A nanobody against a cyanobacterial phosphatase-domain protein, mutation by mutation

The target was a cyanobacterial protein containing a tyrosine-specific protein phosphatase domain, possibly represented here by just one domain: MLDLIICGVPEVNDYIDNVDGIISIMNPAWRIYAPQSIDQKKEENRHNVLELEFDDVWAENVELGQELISKDILYEVLDFADNFRDKYGEDGTLLIHCHEGISRSSAIALTILTYLTDDVSEAIEIVNDVRPQAMPNIEVIRVADDILKLEGEFIHQVVNFFYF

The starting binder was a 122-residue nanobody: QVQLAESGGGLVQAGGSLRLSCAASGRAISRLNVGWFRQAPGKERDFVAGILAQDGSIYYADSVKGRFTITRDNYKNTLYLQMDSLKPEDTAVYYCKGAWRDSETGLLVDVWGQGTLVTVSS

In silico complex, binder last:
Amino acid sequence: MLDLIICGVPEVNDYIDNVDGIISIMNPAWRIYAPQSIDQKKEENRHNVLELEFDDVWAENVELGQELISKDILYEVLDFADNFRDKYGEDGTLLIHCHEGISRSSAIALTILTYLTDDVSEAIEIVNDVRPQAMPNIEVIRVADDILKLEGEFIHQVVNFFYF
Amino acid sequence: QVQLAESGGGLVQAGGSLRLSCAASGRAISRLNVGWFRQAPGKERDFVAGILAQDGSIYYADSVKGRFTITRDNYKNTLYLQMDSLKPEDTAVYYCKGAWRDSETGLLVDVWGQGTLVTVSS
Repeated sequence: MLDLIICGVPEVNDYIDNVDGIISIMNPAWRIYAPQSIDQKKEENRHNVLELEFDDVWAENVELGQELISKDILYEVLDFADNFRDKYGEDGTLLIHCHEGISRSSAIALTILTYLTDDVSEAIEIVNDVRPQAMPNIEVIRVADDILKLEGEFIHQVVNFFYF
Repeated sequence: QVQLAESGGGLVQAGGSLRLSCAASGRAISRLNVGWFRQAPGKERDFVAGILAQDGSIYYADSVKGRFTITRDNYKNTLYLQMDSLKPEDTAVYYCKGAWRDSETGLLVDVWGQGTLVTVSS
């Protein structure tokens, strides 16, 4: 199983020299506030870095100027995950961060792990082990459930474990 | 500090209805993830229905969809479960649960009510 690090912006520099790949999640137009070390990693190999921009919101509270997660963003995530697994196999270390390392990054991590393992409960165990504070963004999970054809099982298990 | 008290259980014939209540104290119910669980004799405690604090979204177990309705009254600080079209297999002790993230640790904390027995006779 790939090694996973989930963190917020302040912790990225603690890990970045020891990871093979990065998924960096920022609010739209806030990319310039991401750790500059990510730019150095991109110069080493741009295919090891995926930069995503969307807000930590859901359909019921999204406001004008904010950006929900989309299927297009999740397709980029799944494509990145496939390429990362092809290149590094089970020995790769992947860092996923958002601002606080709680909601967006944990939801993306759950999506990748569920996609790669086809096992929601295993994905939950891994994320809880590496990030006990995780509170996955439910809109990400809802869209991922649809893309992965899980018929609500992903939503139900994630909600039951992280929220109840 | 946070406490939950269930009421409304009892004996009812199949096809009948009951309404369960769960009074919360020590924290506003709008700041709790709140739900109902049930435990039939010899079985584990199973999720029935819940409401998330953050957006008010509602989730039901497949076995109760269309028959049970969960609601909350933020003014009375009370959670409800309306149970219609009851079946003998709904016989269980019903528990109210409240959960929230601790502001200092970020970890999930929960409390349970004492439970209320629902018996559905055939």

Residues are numbered sequentially along each chain, without an antibody numbering scheme. All structures and binding outcomes here were computed, and none was tested by experiment.

The site included the target's last two residues, Tyr163 and Phe164, and the nearby helical residues Ile138, Arg142, Ile155 and Val159. Two target loops also contributed, one carrying Asp56, Trp58, Glu60 and Asn61, the other running from Pro132 to Met135. The nanobody met this surface with all three of its binding loops, CDR1 to CDR3.

Trial 1 put lysine in place of Gly35 in CDR1 and phenylalanine in place of Gly50 in CDR2. Both glycines only grazed the target's Phe164. Predicted affinity fell sharply from that of the starting design. Both new side chains lay against Phe164, with Lys35 also hydrogen-bonding to target Asn160 and Phe50 reaching Ile155 and Val159. However, binder Asn33 lost its packing against Tyr163, and binder Tyr59 its contact with Val159. The added bulk probably displaced existing contacts, though neither mutation can be blamed individually.

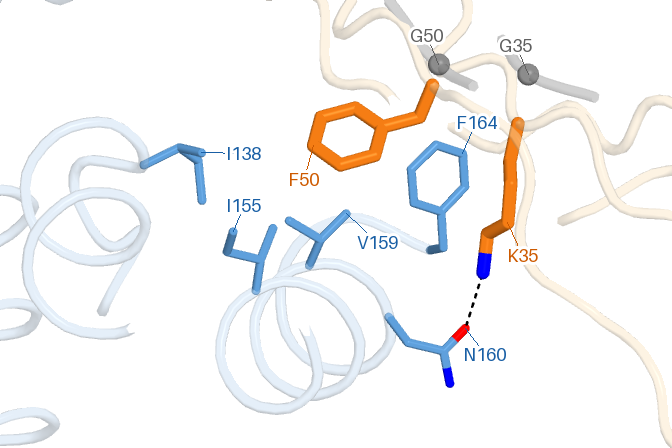
Lys35 and Phe50 near target Ile155, Val159, Asn160 and Phe164, with old side chains overlaid in gray, new ones in orange and target residues in blue. Throughout, dashed lines are the polar contacts of just the one model drawn; the text follows the consensus of the predictions, so the two can differ.

Trial 2 tried asparagine in place of Leu52, a CDR2 residue resting against the target's Tyr163 and Phe164. The variant ranked far worse, and no reliable binding arrangement emerged. Asparagine is close to leucine in size, but its polar amide is likely a poor partner for two aromatic rings.

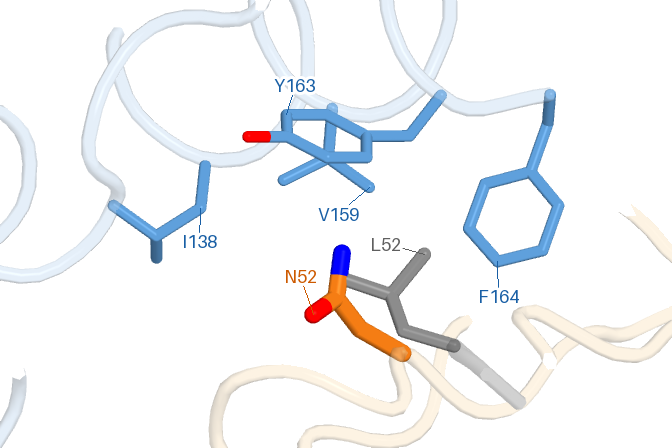
Asparagine in place of Leu52, with target Val159, Tyr163 and Phe164.

Trial 3 placed arginine at Gln54 and alanine at Asp55, both in CDR2. Each old residue touched the target's Trp58, and Asp55 sat near the like-charged target Glu60. The calculation favored the pair, which became the best design so far. Both positions kept their Trp58 contact. Arg54 added a salt bridge and a backbone hydrogen bond to target Asp56, while Ala55 reached target Asn61. Binder Leu52 and Ser57 now also met Trp58, and Ser57 hydrogen-bonded to Glu60. Adding a positive charge and removing a negative one plausibly suited this acidic loop, although their shares were not separated.

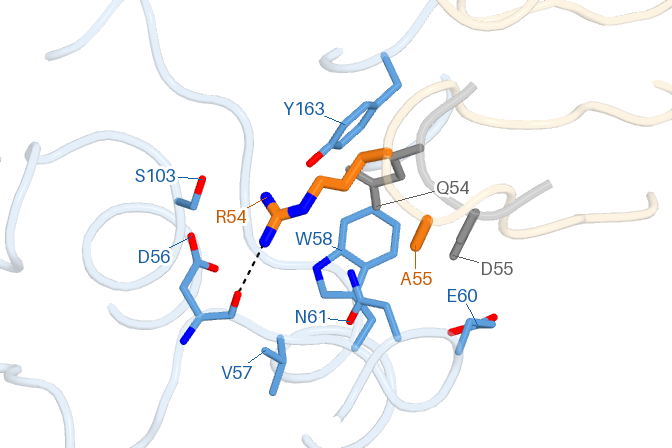
Arginine in place of Gln54 and alanine in place of Asp55, with target Asp56, Trp58, Glu60 and Asn61.

Trial 4 introduced aspartate in place of the binder's Gly56, a CDR2 residue with no consistent target contact. Predicted affinity rose, and the mutation was carried forward. The aspartate made no consistent contact either, so the contacts do not explain the gain.

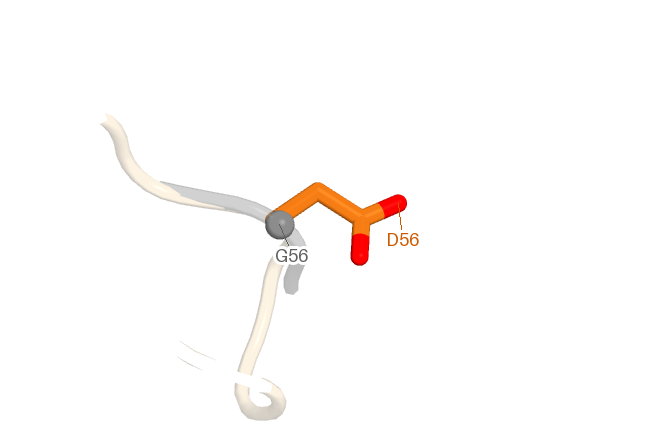
Aspartate in place of binder Gly56, with no target residue near enough to draw.

Trial 5 used arginine in place of Asn33. This CDR1 asparagine hydrogen-bonded to the backbone of target Tyr163 and lay against Tyr163 and Phe164. The result was a much poorer predicted binder than the best design so far, with no dependable pose. A long, charged side chain probably could not reproduce that short-range hydrogen bond in the space available.

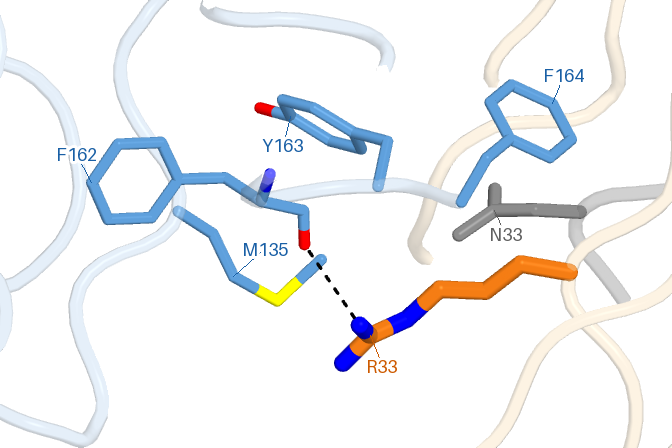
Arginine in place of Asn33, with target Met135, Tyr163 and Phe164.

Trial 6 put tryptophan in place of Leu52, which by now touched the target's Trp58 as well as Tyr163 and Phe164. The calculation strongly disfavored it and could not place the binder with confidence. Taken with the asparagine result, this suggests that the position needs both a nonpolar surface and a modest size.

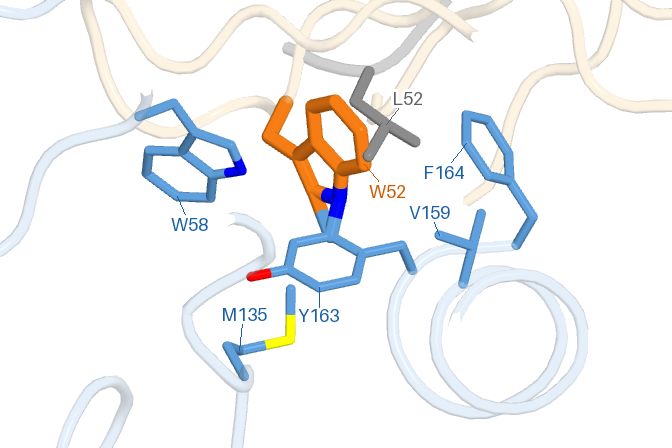
Tryptophan in place of Leu52, with target Trp58, Tyr163 and Phe164.

Trial 7 tested tryptophan in place of Tyr59 in CDR2. The tyrosine covered the target's Ile138, Ile155 and Val159 and hydrogen-bonded to Arg142. This variant ranked worse. Tryptophan retained all three hydrophobic contacts but lost the hydrogen bond, so tyrosine's advantage probably lay in its hydroxyl group.

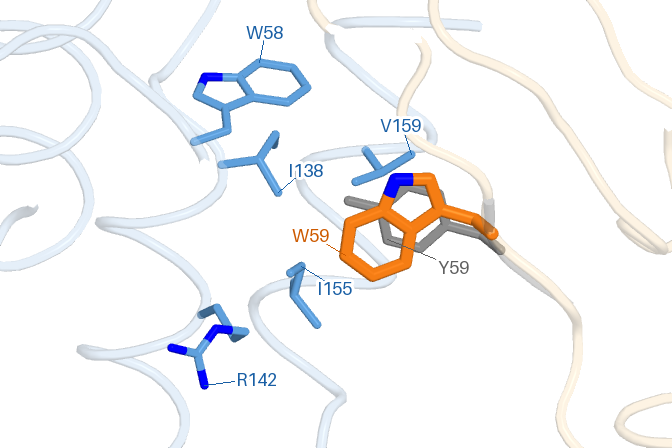
Tryptophan in place of Tyr59, with target Ile138, Arg142, Ile155 and Val159.

Trial 8 placed proline at Arg101 in CDR3. The arginine lay against target Met135 and hydrogen-bonded to the backbone of Pro132, Ala134 and Phe162. The variant was a better predicted binder and became the best design so far. Proline kept only the Met135 contact, while binder Leu107 gained one with target Gln133. Proline restricts backbone motion, so a better-shaped loop may have outweighed the lost hydrogen bonds, but the contacts alone do not settle this.

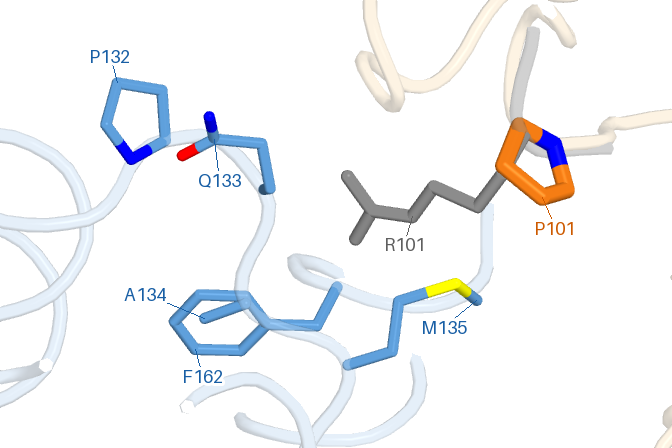
Proline in place of Arg101, with target Pro132, Gln133, Ala134, Met135 and Phe162.

Trial 9 tried leucine in place of Asn33, the binder residue that hydrogen-bonded to Tyr163 and touched Phe164. Predicted affinity fell steeply, and the pose became uncertain. Leucine roughly matches asparagine in size but has no side-chain hydrogen-bonding group, which points to the importance of the amide.

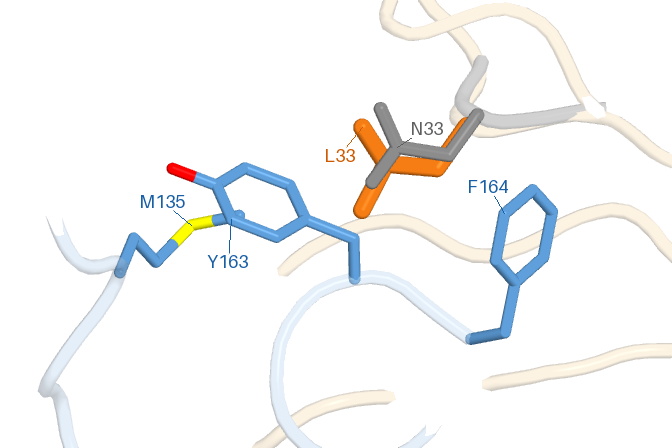
Leucine in place of Asn33, overlaid on the earlier pose with target Met135, Tyr163 and Phe164.

Trial 10 introduced phenylalanine in place of Arg54, which touched target Trp58 and formed a salt bridge and hydrogen bond with target Asp56. The calculation disfavored the change. Phenylalanine still leaned on Trp58 but made neither bond, suggesting that ring packing could not replace the polar pairing.

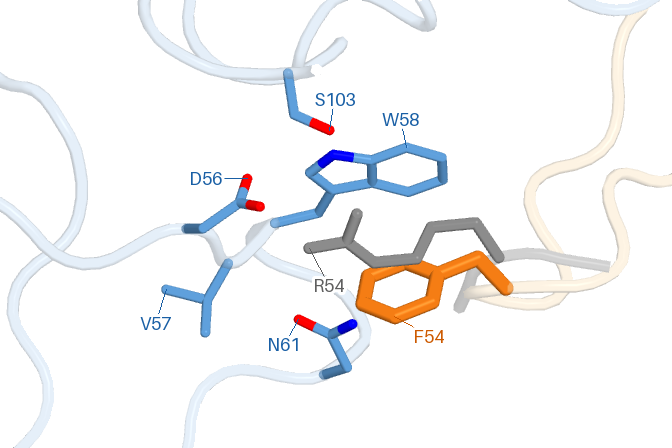
Phenylalanine in place of Arg54, with target Asp56 and Trp58.

Trial 11 combined glutamine in place of Asn33 with proline in place of Leu108 in CDR3. Both old residues lay against the target's Tyr163 and Phe164, and Asn33 supplied its backbone hydrogen bond. The pair ranked far worse and gave no trustworthy pose. Glutamine's extra carbon may have misplaced the amide, or proline may have distorted CDR3, and this trial cannot tell the two apart.

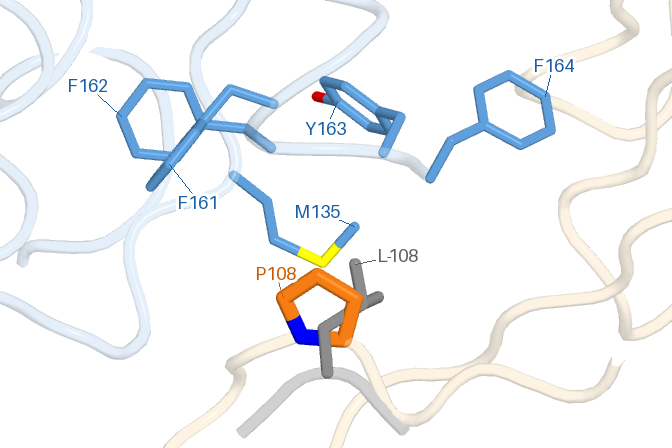
Proline in place of Leu108, overlaid on the earlier pose with target Tyr163 and Phe164.

Trial 12 put phenylalanine in place of the binder's Gly35, which only brushed target Phe164. The variant was a far poorer predicted binder, without a well-defined pose. As in trial 1, a large side chain here probably took up room that Phe164 needed.

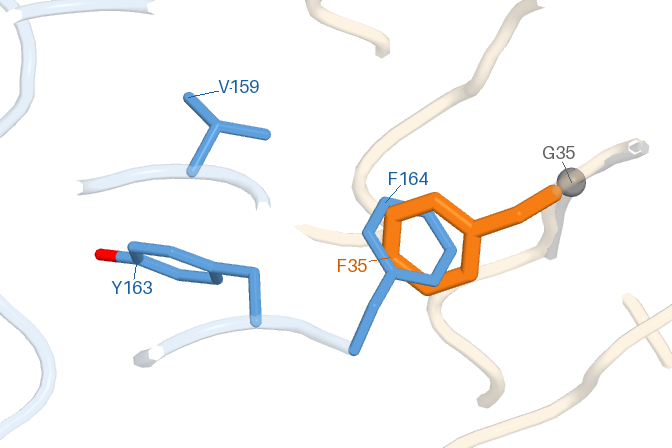
Phenylalanine in place of Gly35, overlaid on the earlier pose with target Val159, Tyr163 and Phe164.

Trial 13 again used tryptophan in place of Leu52, now in the design carrying Pro101. The leucine still touched target Trp58, Tyr163 and Phe164. Predicted affinity dropped heavily, and once more no reliable pose emerged. The change in CDR3 apparently had not made room for the larger side chain.

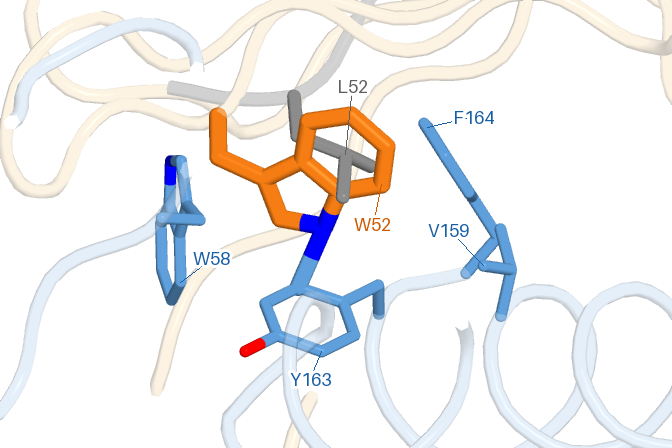
Tryptophan in place of Leu52, with target Trp58, Val159, Tyr163 and Phe164.

Trial 14 tested serine in place of Asp110, a CDR3 residue in marginal contact with target Phe164. The ranking was essentially unchanged, and the best design so far kept its aspartate. Serine made no lasting target contact, consistent with a position that contributes little.

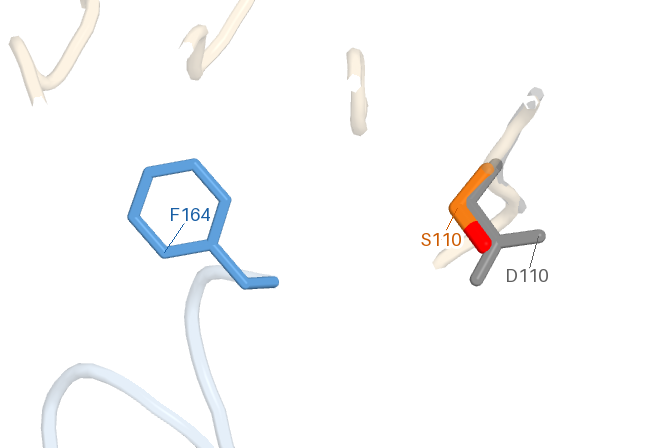
Serine in place of Asp110, with target Phe164.

Trial 15 placed tryptophan at Lys97 in CDR3. The lysine lay against target Phe164 and hydrogen-bonded to its backbone. This mutation was strongly disfavored by the calculation, and the binder's placement became unreliable. Phe164 ends the modelled chain, so lysine may have complemented its terminal carboxylate, something a bulky, uncharged ring would do poorly.

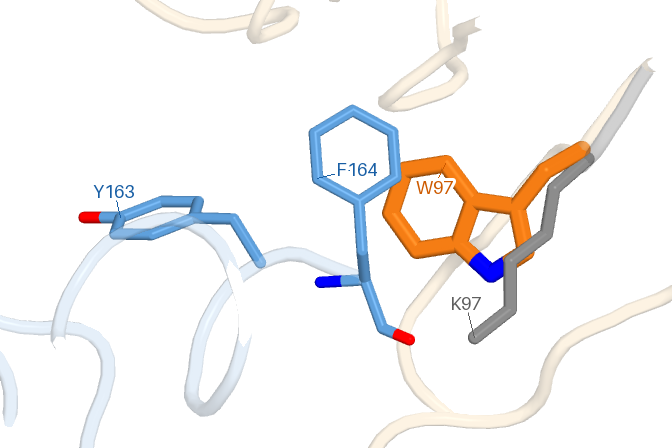
Tryptophan in place of Lys97, overlaid on the earlier pose with target Tyr163 and Phe164.

Trial 16 put glutamine in place of Arg54 and aspartate in place of Ala55, the residues found there at the start. Arg54 had paired with target Asp56, Ala55 had touched Asn61, and both had met Trp58. The variant ranked far worse. Asp55 gained a hydrogen bond to Trp58 but again sat near Glu60, and the salt bridge vanished. Binder Leu52 and Ser57 also lost the contacts gained in trial 3. This mirror image of that trial supports the idea that the acidic loop selects for charge.

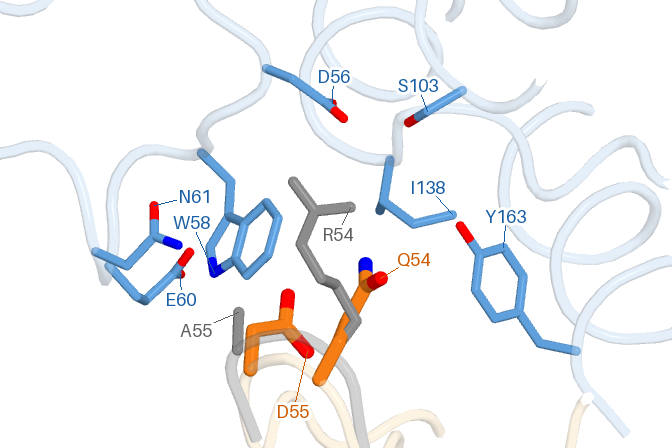
Glutamine in place of Arg54 and aspartate in place of Ala55, with target Asp56, Trp58, Glu60 and Asn61.

The best design overall came from trial 8 and carried Arg54, Ala55, Asp56 and Pro101. It ranked far better than the start and had a confidently predicted interface. Its sequence was: QVQLAESGGGLVQAGGSLRLSCAASGRAISRLNVGWFRQAPGKERDFVAGILARADSIYYADSVKGRFTITRDNYKNTLYLQMDSLKPEDTAVYYCKGAWPDSETGLLVDVWGQGTLVTVSS

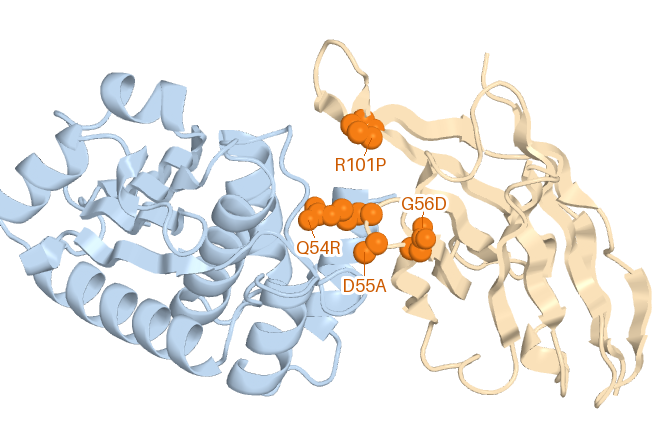
The final complex, with the target in pale blue, the binder in pale orange and side chains that differ from the start as orange spheres.

The predictions favor a binder that fits closely around the target's Tyr163 and Phe164. On the binder, that means a short hydrogen-bonding amide at Asn33, a medium-sized nonpolar side chain at Leu52, a positive hydrogen-bond donor at Lys97 and open space at Gly35. Ala99, Leu108 and the framework residues Phe37 and Phe47 completed this enclosure, though none was tested alone.

Around that core, the predictions favor binder Tyr59, whose ring covered the hydrophobic helical patch and whose hydroxyl could reach Arg142. Facing the acidic Trp58 loop, they favor positive Arg54 together with small, neutral Ala55, supported by Ser57. Proline at binder position 101, against Met135, and aspartate at 56 are also favored, for less certain reasons. The calculations argue against extra bulk around Phe164, a polar replacement for Leu52, negative charge beside Glu60, and trading the bonds of Asn33, Arg54, Tyr59 or Lys97 for hydrophobic surface.